# Side-chain swaps in an antibody Fv against the Era KH domain

The target is the KH type-2 domain of GTPase Era from Fusobacterium nucleatum subsp. nucleatum.

Target sequence: TRDEIPHSVAIEIINVERKEGKKDKFDINIYVERDSQKGIIIGKDGKMLKEIGVEARKEIEELLGEKIYLGLWVKVKD

Starting Fv, numbered sequentially along each chain: VH: QVQLQQSGPELVRPGVSVKISCKGSGYTSSYYQMHWVKQSHAESLEWIGVILSFDGVTNYNQKFKDKATMTVDISSSTAYLELARLTSEDSAIYYCARLHYSSDGLGYWGQGTLVTVSS VL: DIVMTQTPKFLLVSAGDKVTITCKASQSVSRYLTWYQQKPGQSPKLLIYYASRRYAGVPDRFTGSGYGTDFTFTISTVQAEDLAVYFCQQSYNILYTFGGGTKVEIK

Predicted starting complex, target first:
């Protein structure tokens, strides 16, 4: 994303769940430097986080060649 | 201000299922994390799990994976907890709670739903 | 799972006393530690987050401290309305866990 992204953002895959006949589930933490930056990443009504999630899911699906469920979680970096 | 209203008390026989509702109101974002918490007695809170409103992604406490099913209906701002194959050990107060993002804490709680399982 | 061990389980105190409650984690939870108050017949209320930050509207007599595995919650001068059960809770990972609770009673 391009608008109002904090200059320091880190990500981590924190869970991958696989079940036969169902899409794989990926849970990813997005780390921000301060709690005030959470609002920026989430955006109004979660719009920015939804947009980040849509783009991330597309990229992961292209890489893996399969459809997935994606959970995005925003956390303040320690 | 965010308010969470839960469905009323349930008195049920062992072996049946119940479905608890949690309706949100106020100037609530359509994106939220809804958590569910079980309270068996005054000094016992157990985290059941969390569901994301946007896409229904869930994470469950392993203890409750075969007991509880969380769903959301975004259009009605209502989250649901279904408890299956009830036993007396499932008798408890069940809370819905919404995450307060800047704190990572459960900042908004429903009033609780008492589930009593009697033979 | 990260186990949160909370002590003591019970406190009987007089108004004006200092209350100290300890929460220990089975592994580091960094600063991702929250304290809740639950008064009789009510839902829990968030008091302290990130180990030491007061939630909006929480009086100054409530404080928290700690990092990693050892956390402390303090009521500097307890008042009659502070009769409640207090819980710690970790949010370090996506599988939240609560402490066993501390019931505070006022003589």
């Amino acid at each position: 994303t391009r608008d109002e992204i904090p200059h320091s953002v880190a990500i981590e895959i924190i869970n991958v769940e696989r079940k036969e006949g169902k899409k794989d589930k990926f849970d990813i933490n997005i780390y921000v430097e301060r709690d005030s930056q959470k609002g920026i990443i989430i955006g109004k009504d979660g719009k920015m986080l939804k947009e980040i999630g849509v783009e991330a899911r597309k990229e992961i699906e292209e890489l893996l060649g399969e459809k997935i469920y994606l959970g995005l979680w925003v956390k303040v970096k320690d | 201000q965010v308010q969470l209203q839960q469905s009323g008390p349930e008195l049920v026989r062992p072996g049946v299922s119940v479905k608890i509702s949690c309706k949100g109101s106020g100037y609530t974002s359509s994106y939220y994390q809804m958590h569910w918490v079980k309270q068996s007695h005054a000094e016992s809170l157990e985290w059941i799990g969390v569901i994301l409103s946007f896409d229904g992604v869930t994470n469950y406490n392993q203890k409750f994976k075969d007991k509880a099913t969380m769903t959301v209906d975004i259009s009605s701002s209502t989250a649901y907890l279904e408890l299956a194959r009830l036993t007396s050990e499932d008798s408890a107060i069940y809370y819905c709670a919404r995450l307060h993002y800047s704190s990572d804490g459960l900042g908004y709680w429903g009033q609780g739903t008492l589930v009593t399982v009697s033979s | 799972d990260i186990v949160m061990t909370q002590t003591p389980k019970f406190l009987l105190v007089s108004a004006g006393d200092k209350v100290t409650i300890t929460c220990k984690a089975s592994q580091s939870v960094s600063r991702y530690l929250t304290w809740y108050q639950q008064k009789p017949g009510q839902s829990p209320k968030l008091l302290i987050y990130y180990a030491s930050r007061r939630y909006a509207g929480v009086p100054d007599r409530f404080t928290g401290s700690g990092y990693g595995t050892d956390f402390t919650f303090t009521i500097s001068t307890v008042q009659a309305e502070d009769l409640a059960v207090y819980f710690c809770q970790q949010s370090y990972n996506i599988l939240y866990t609560f402490g066993g609770g501390t019931k505070v009673e006022i003589k």

However plausible they look, the structures and binding effects here are predictions, not measurements.

## 1. Light S30G

The first swap removes a serine side chain from CDR-L1. The starting Fv has no reliable placement on the target, so what the serine touches is unknown. This mutant is predicted to bind better and becomes the parent, the design that later swaps build on.

Light G30 only grazes target D78, which hardly explains the gain. Glycine may let the loop adopt a more suitable shape.

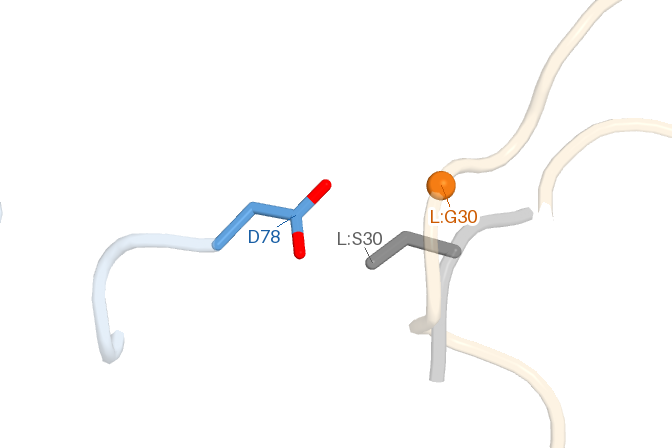
Light S30G beside target D78, with the old side chain in gray, the new in orange and the target in blue. These views use one predicted model apiece and draw its polar contacts as dashes; the text counts only contacts that most of the models share.

## 2. Heavy Y101E/S102K

In CDR-H3, heavy Y101 makes a backbone hydrogen bond to target K38, and heavy S102 rests on target D35. Both are swapped for charged residues, and the predicted outcome is an improvement. The pair is kept.

Heavy E101 just brushes target K38, while heavy K102 lies against target D35. Each new charge sits near its opposite, which plausibly helps, though neither forms a salt bridge here. This mutant alone cannot divide the credit.

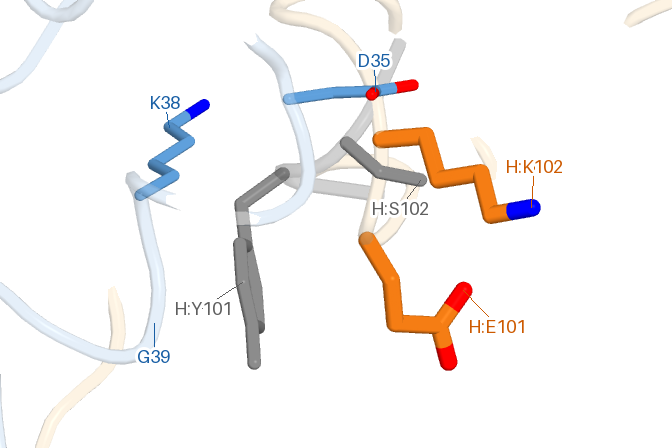
Heavy Y101E/S102K with target D35, K38 and G39.

## 3. Light I94G

Light I94, in CDR-L3, nestles against target I14, D27 and W73. With glycine in its place, predicted affinity falls sharply, so the parent stands.

The mutant has no dependable binding pose. Removing the isoleucine probably leaves a gap against the hydrophobic side chains of target I14 and W73, and may also loosen the loop.

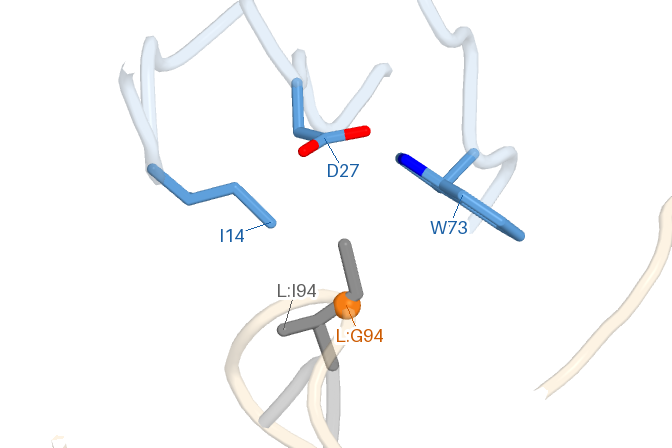
Light I94G with target I14, D27 and W73.

## 4. Heavy S29G/light Y32F

Heavy S29, in CDR-H1, skims target D45. Light Y32, in CDR-L1, lies against target K75 and D78 and hydrogen-bonds to the backbone of target V76 and D78. Together, the swaps are expected to leave the Fv binding less tightly, and neither is kept.

The modelled complex is too uncertain to show new contacts. Phenylalanine lacks the hydroxyl that tyrosine uses for hydrogen bonding, making it a reasonable suspect, but the heavy swap could contribute too.

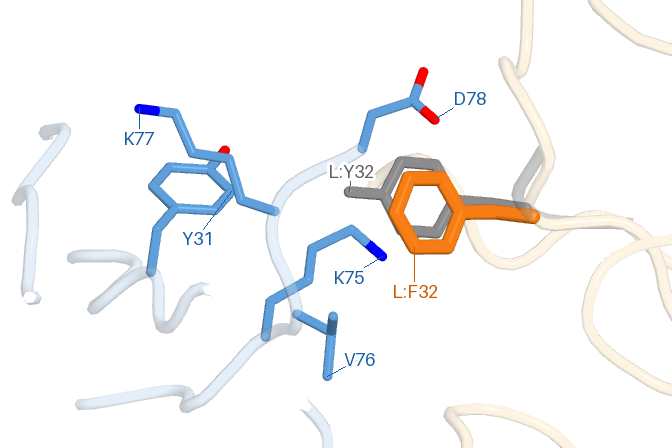
Light Y32F with target Y31 and K75 through D78.

## 5. Heavy S29H/V50M

Heavy S29 has only its glancing contact with target D45, whereas heavy V50, in CDR-H2, sits against target W73. The double mutant is predicted to bind far worse and is dropped.

No trustworthy pose emerges. The longer methionine might crowd the tryptophan, or histidine might disturb CDR-H1; the two effects cannot be separated.

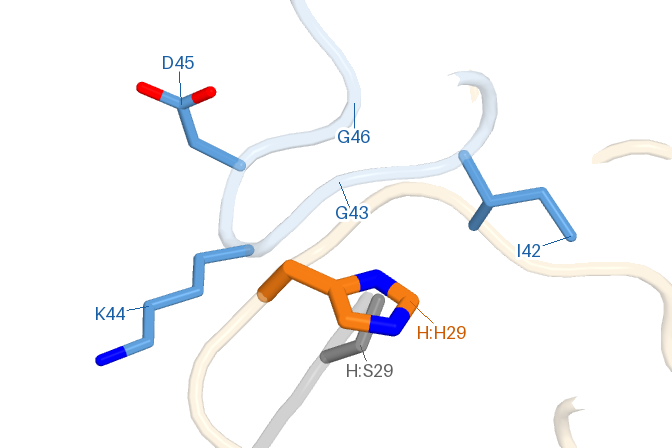
Heavy S29H beside the target stretch from I42 to G46.

## 6. Heavy S29G/T58I

This mutant pairs glycine at heavy S29, next to target D45, with isoleucine at heavy T58, a CDR-H2 residue whose backbone hydrogen-bonds to target K25. The computed result is a decline in binding, leaving the parent unchanged.

Heavy I58 keeps the backbone bond, and heavy G29 grazes target K44 and D45. Elsewhere, heavy Y31 trades packing against target I42 for a hydrogen bond to the target L72 backbone, and heavy V57 reaches target K25. Heavy S30 loses its backbone bond to target D45, and heavy K65 its salt bridge to target E17. This rearrangement seems to cost more than it returns.

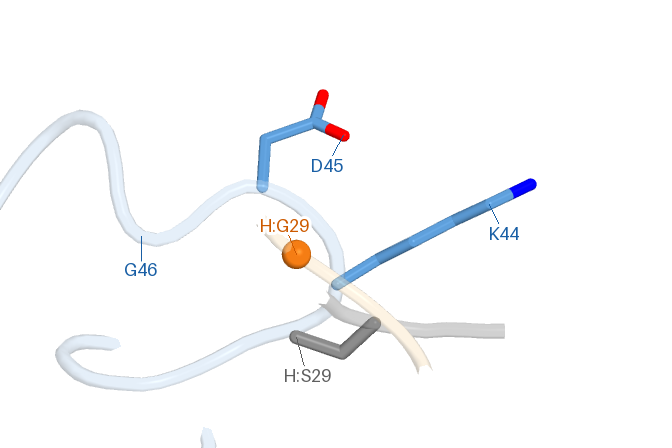
Heavy S29G with target K44, D45 and G46.

## 7. Heavy T28R/light I94V

Heavy T28, in CDR-H1, scarcely reaches target D45, while light I94 contacts target I14, D27 and W73. With both swaps, predicted affinity stays about where it was, and the parent is retained.

Heavy R28 finds no lasting partner. Light V94 loses target D27 but holds on to target I14 and W73. Set beside the glycine mutant, this suggests that a branched hydrophobic side chain preserves the packing that matters most.

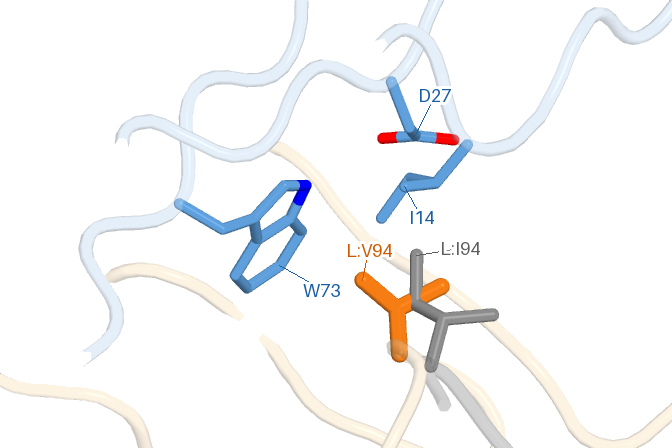
Light I94V with target I14, D27 and W73.

## 8. Heavy Q33V/V57Y

Heavy Q33, in CDR-H1, leans on target W73, and heavy V57, in CDR-H2, on target G71. The swaps are predicted to loosen binding and are not carried forward.

The Fv can no longer be placed with confidence. A tyrosine may be too large so close to the target backbone, or valine too short to replace glutamine against the tryptophan.

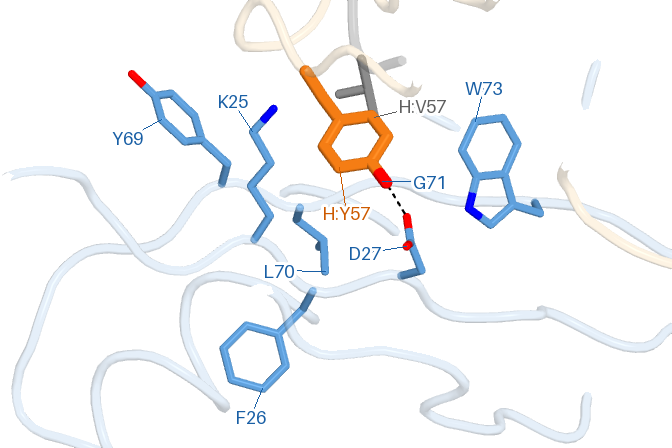
Heavy V57Y with target residues including K25, D27, G71 and W73.

## 9. Heavy S30A/K102S

Heavy S30, in CDR-H1, makes a backbone hydrogen bond to target D45, and heavy K102 rests against target D35. This mutant binds worse in the prediction, so both parent residues stay.

Heavy A30 has no persistent contact, and heavy S102 only brushes target D35, although heavy V57 gains packing against target K25. Alanine has the same backbone groups as serine, so the lost bond hints at a shifted loop. Either swap could account for the decline.

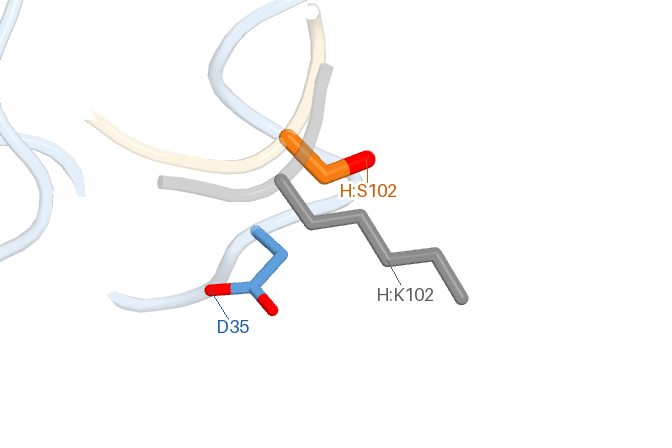
Heavy K102S beside target D35.

## 10. Light R31D

Light R31, in CDR-L1, forms a salt bridge with target D78 and a hydrogen bond to the target K77 backbone. The swap reverses its charge, and the predicted outcome is weaker binding. The parent stands.

There is no reliable pose to inspect, but repulsion between the new aspartate and target D78 is a likely cause.

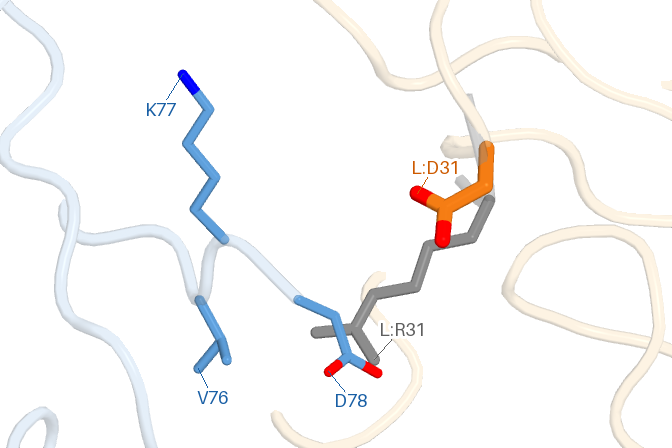
Light R31D with target V76, K77 and D78.

## 11. Light R31F

The same arginine, bonded to target K77 and D78, now gives way to an uncharged aromatic ring. With light R31F, predicted affinity rises, and this mutant becomes the parent.

Light F31 lies against target D78 and hydrogen-bonds to it through its own backbone. The salt bridge therefore looks dispensable. Taken together, the two swaps here suggest that a large side chain with good packing suits this position, while a short acidic one does not.

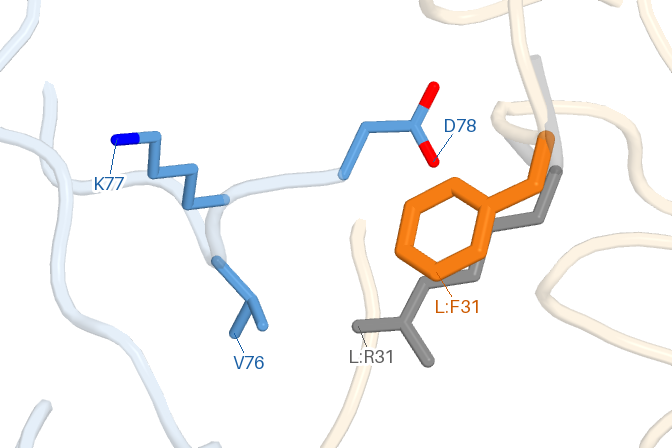
Light R31F with target V76, K77 and D78.

## 12. Light N93S

Light N93, in CDR-L3, has no consistent contact with the target in this parent. Serine is expected to leave the Fv binding about as tightly, and the swap is not adopted.

Light S93 finds no stable partner either, which fits a neutral exchange between small polar residues.

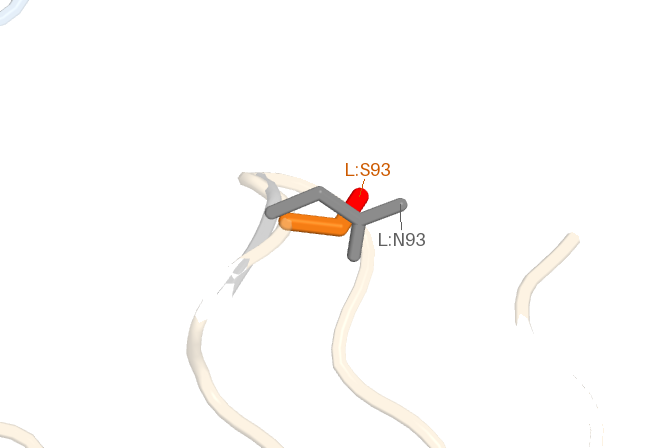
Light N93S, with no target residue near enough to draw.

## 13. Heavy Y31R

Heavy Y31, in CDR-H1, covers target I42, G46 and L49. The arginine mutant is predicted to bind far worse and is discarded.

Heavy R31 still touches target G46, but leaves the hydrophobic pair and meets the like charge of target K50. Heavy T28 and S29 gain contacts around target D45 and G46. Meanwhile, heavy S30 loses its bond to target D45, heavy F54 its packing against target L49, and heavy K65 its salt bridge to target E17. Lost hydrophobic contact and charge repulsion probably act together.

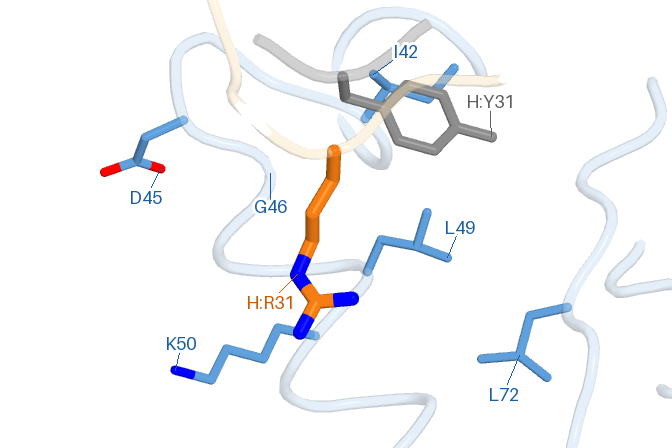
Heavy Y31R with target residues including I42, G46, L49 and K50.

## 14. Heavy F54I

Heavy F54, in CDR-H2, sits against target L49. Its ring is exchanged for a branched aliphatic side chain, and the computed outcome is better binding. The swap joins the parent.

Heavy I54 touches both L49 and K50 on the target helix. Isoleucine may fit this surface more closely while keeping the contact hydrophobic.

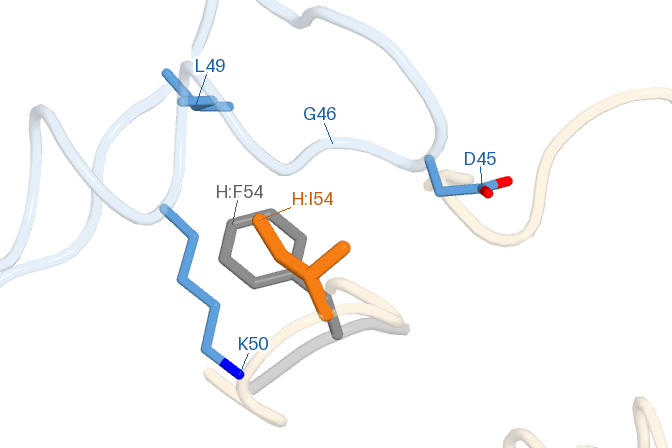
Heavy F54I with target D45, G46, L49 and K50.

## 15. Light S91G/Y92L

In CDR-L3, light S91 makes a backbone hydrogen bond to target K75, which light Y92 only skims. With both side chains made smaller, modelled affinity rises, giving a new parent.

Light G91 keeps its backbone bond, and light L92 adds its own to the same lysine. Light N93 now rests against target I14 and hydrogen-bonds to target N29. The loop seems to settle more closely onto the target, though neither swap can be credited alone.

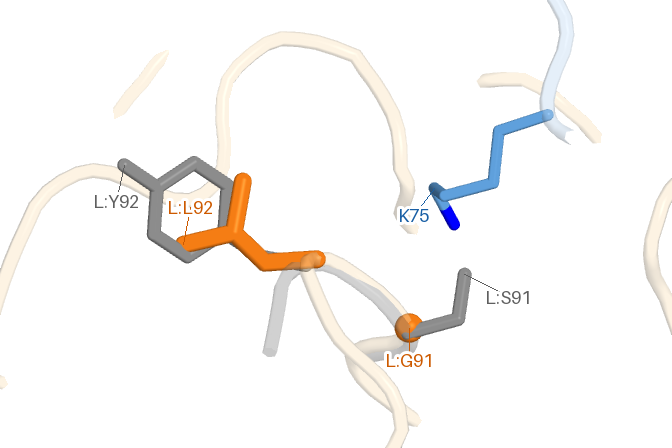
Light S91G/Y92L beside target K75.

## 16. Heavy E101Y

In the current parent, heavy E101 holds target K38 through both a backbone hydrogen bond and a salt bridge. Restoring the original tyrosine is predicted to leave the Fv binding less tightly, so glutamate stays.

Heavy Y101 keeps the backbone bond and lies against the lysine, but cannot pair with its charge. The salt bridge from heavy D104 to target K75 also disappears. This single swap supports a role for the negative charge, at least in this parent.

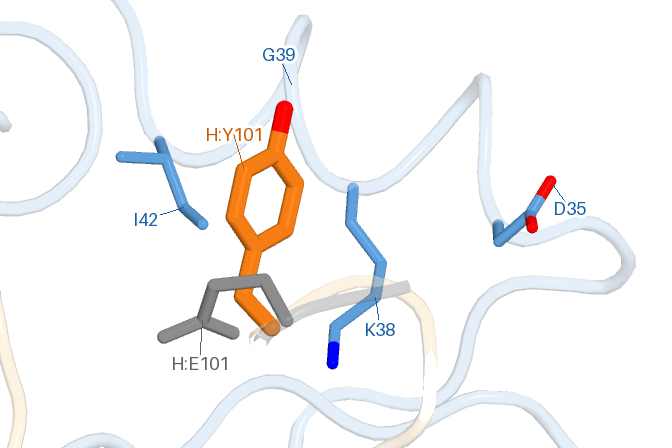
Heavy E101Y with target D35, K38, G39 and I42.

## 17. Heavy S29V/light I94Q

Heavy S29 grazes target D45 and G46, while light I94 sits against target I14, D27 and W73. This mutant is predicted to bind far worse, and the parent is kept.

Heavy V29 has no lasting contact, and light Q94 retains only target W73. Heavy S30 lets go of target D45, and heavy Y31 of target G46, although light R53 gains a salt bridge to target D35. Losing target I14 fits the idea that light position 94 needs a hydrophobic side chain, but the disturbed CDR-H1 may matter as well.

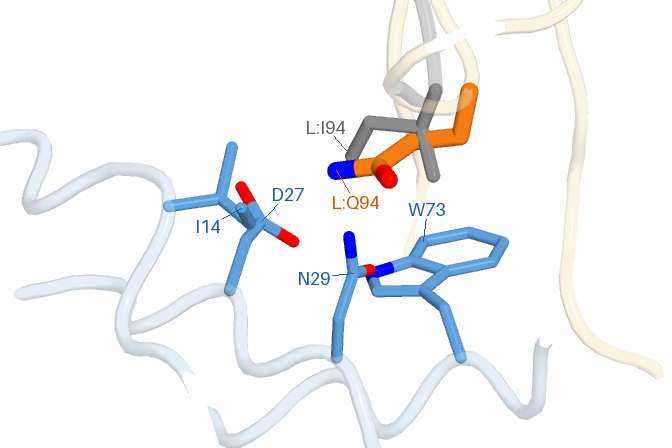
Light I94Q with target I14, D27, N29 and W73.

## The resulting Fv and what the target favors

The best design is mutant 15, carrying heavy F54I/Y101E/S102K and light S30G/R31F/S91G/Y92L. It is predicted to bind far better than the starting Fv, with a confidently modelled interface.

Final sequence: VH: QVQLQQSGPELVRPGVSVKISCKGSGYTSSYYQMHWVKQSHAESLEWIGVILSIDGVTNYNQKFKDKATMTVDISSSTAYLELARLTSEDSAIYYCARLHEKSDGLGYWGQGTLVTVSS VL: DIVMTQTPKFLLVSAGDKVTITCKASQSVGFYLTWYQQKPGQSPKLLIYYASRRYAGVPDRFTGSGYGTDFTFTISTVQAEDLAVYFCQQGLNILYTFGGGTKVEIK

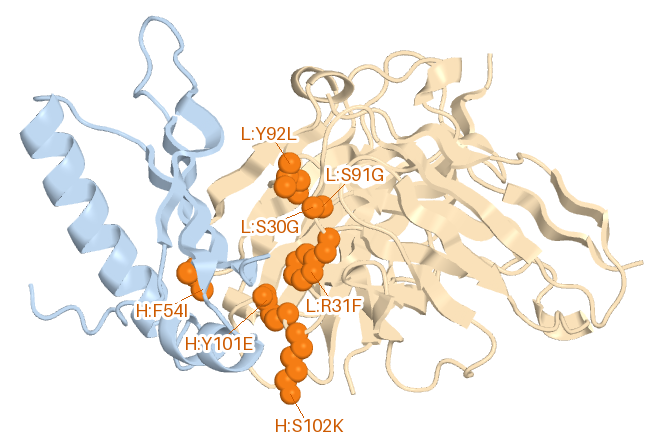
The final complex, with the target in pale blue, the Fv in pale orange and side chains that differ from the start as orange spheres.

The predictions favor hydrophobic cover in two regions. Heavy Y31 and a branched heavy I54 cover the surface around target I42 and L49. Heavy Q33, V50 and L52 join light I94 around target W73. Light I94 also reaches target I14, and valine appears tolerable in its place.

Around target K38 and K75, the favored design pairs charges through acidic heavy E101 and D104, with heavy K102 beside target D35. Light G91/L92, favored as a pair, offer backbone hydrogen bonds to target K75. At target D78, the predictions prefer aromatic light F31 and Y32, with glycine at light position 30.

The clearest things to avoid are arginine at heavy 31, aspartate at light 31 and glycine at light 94. Every mutant that alters heavy S29 is also predicted to bind worse, as are those that enlarge heavy V50 or V57 or remove the hydroxyl of heavy S30 or light Y32. Each of these carries a second swap, so those cautions are less certain.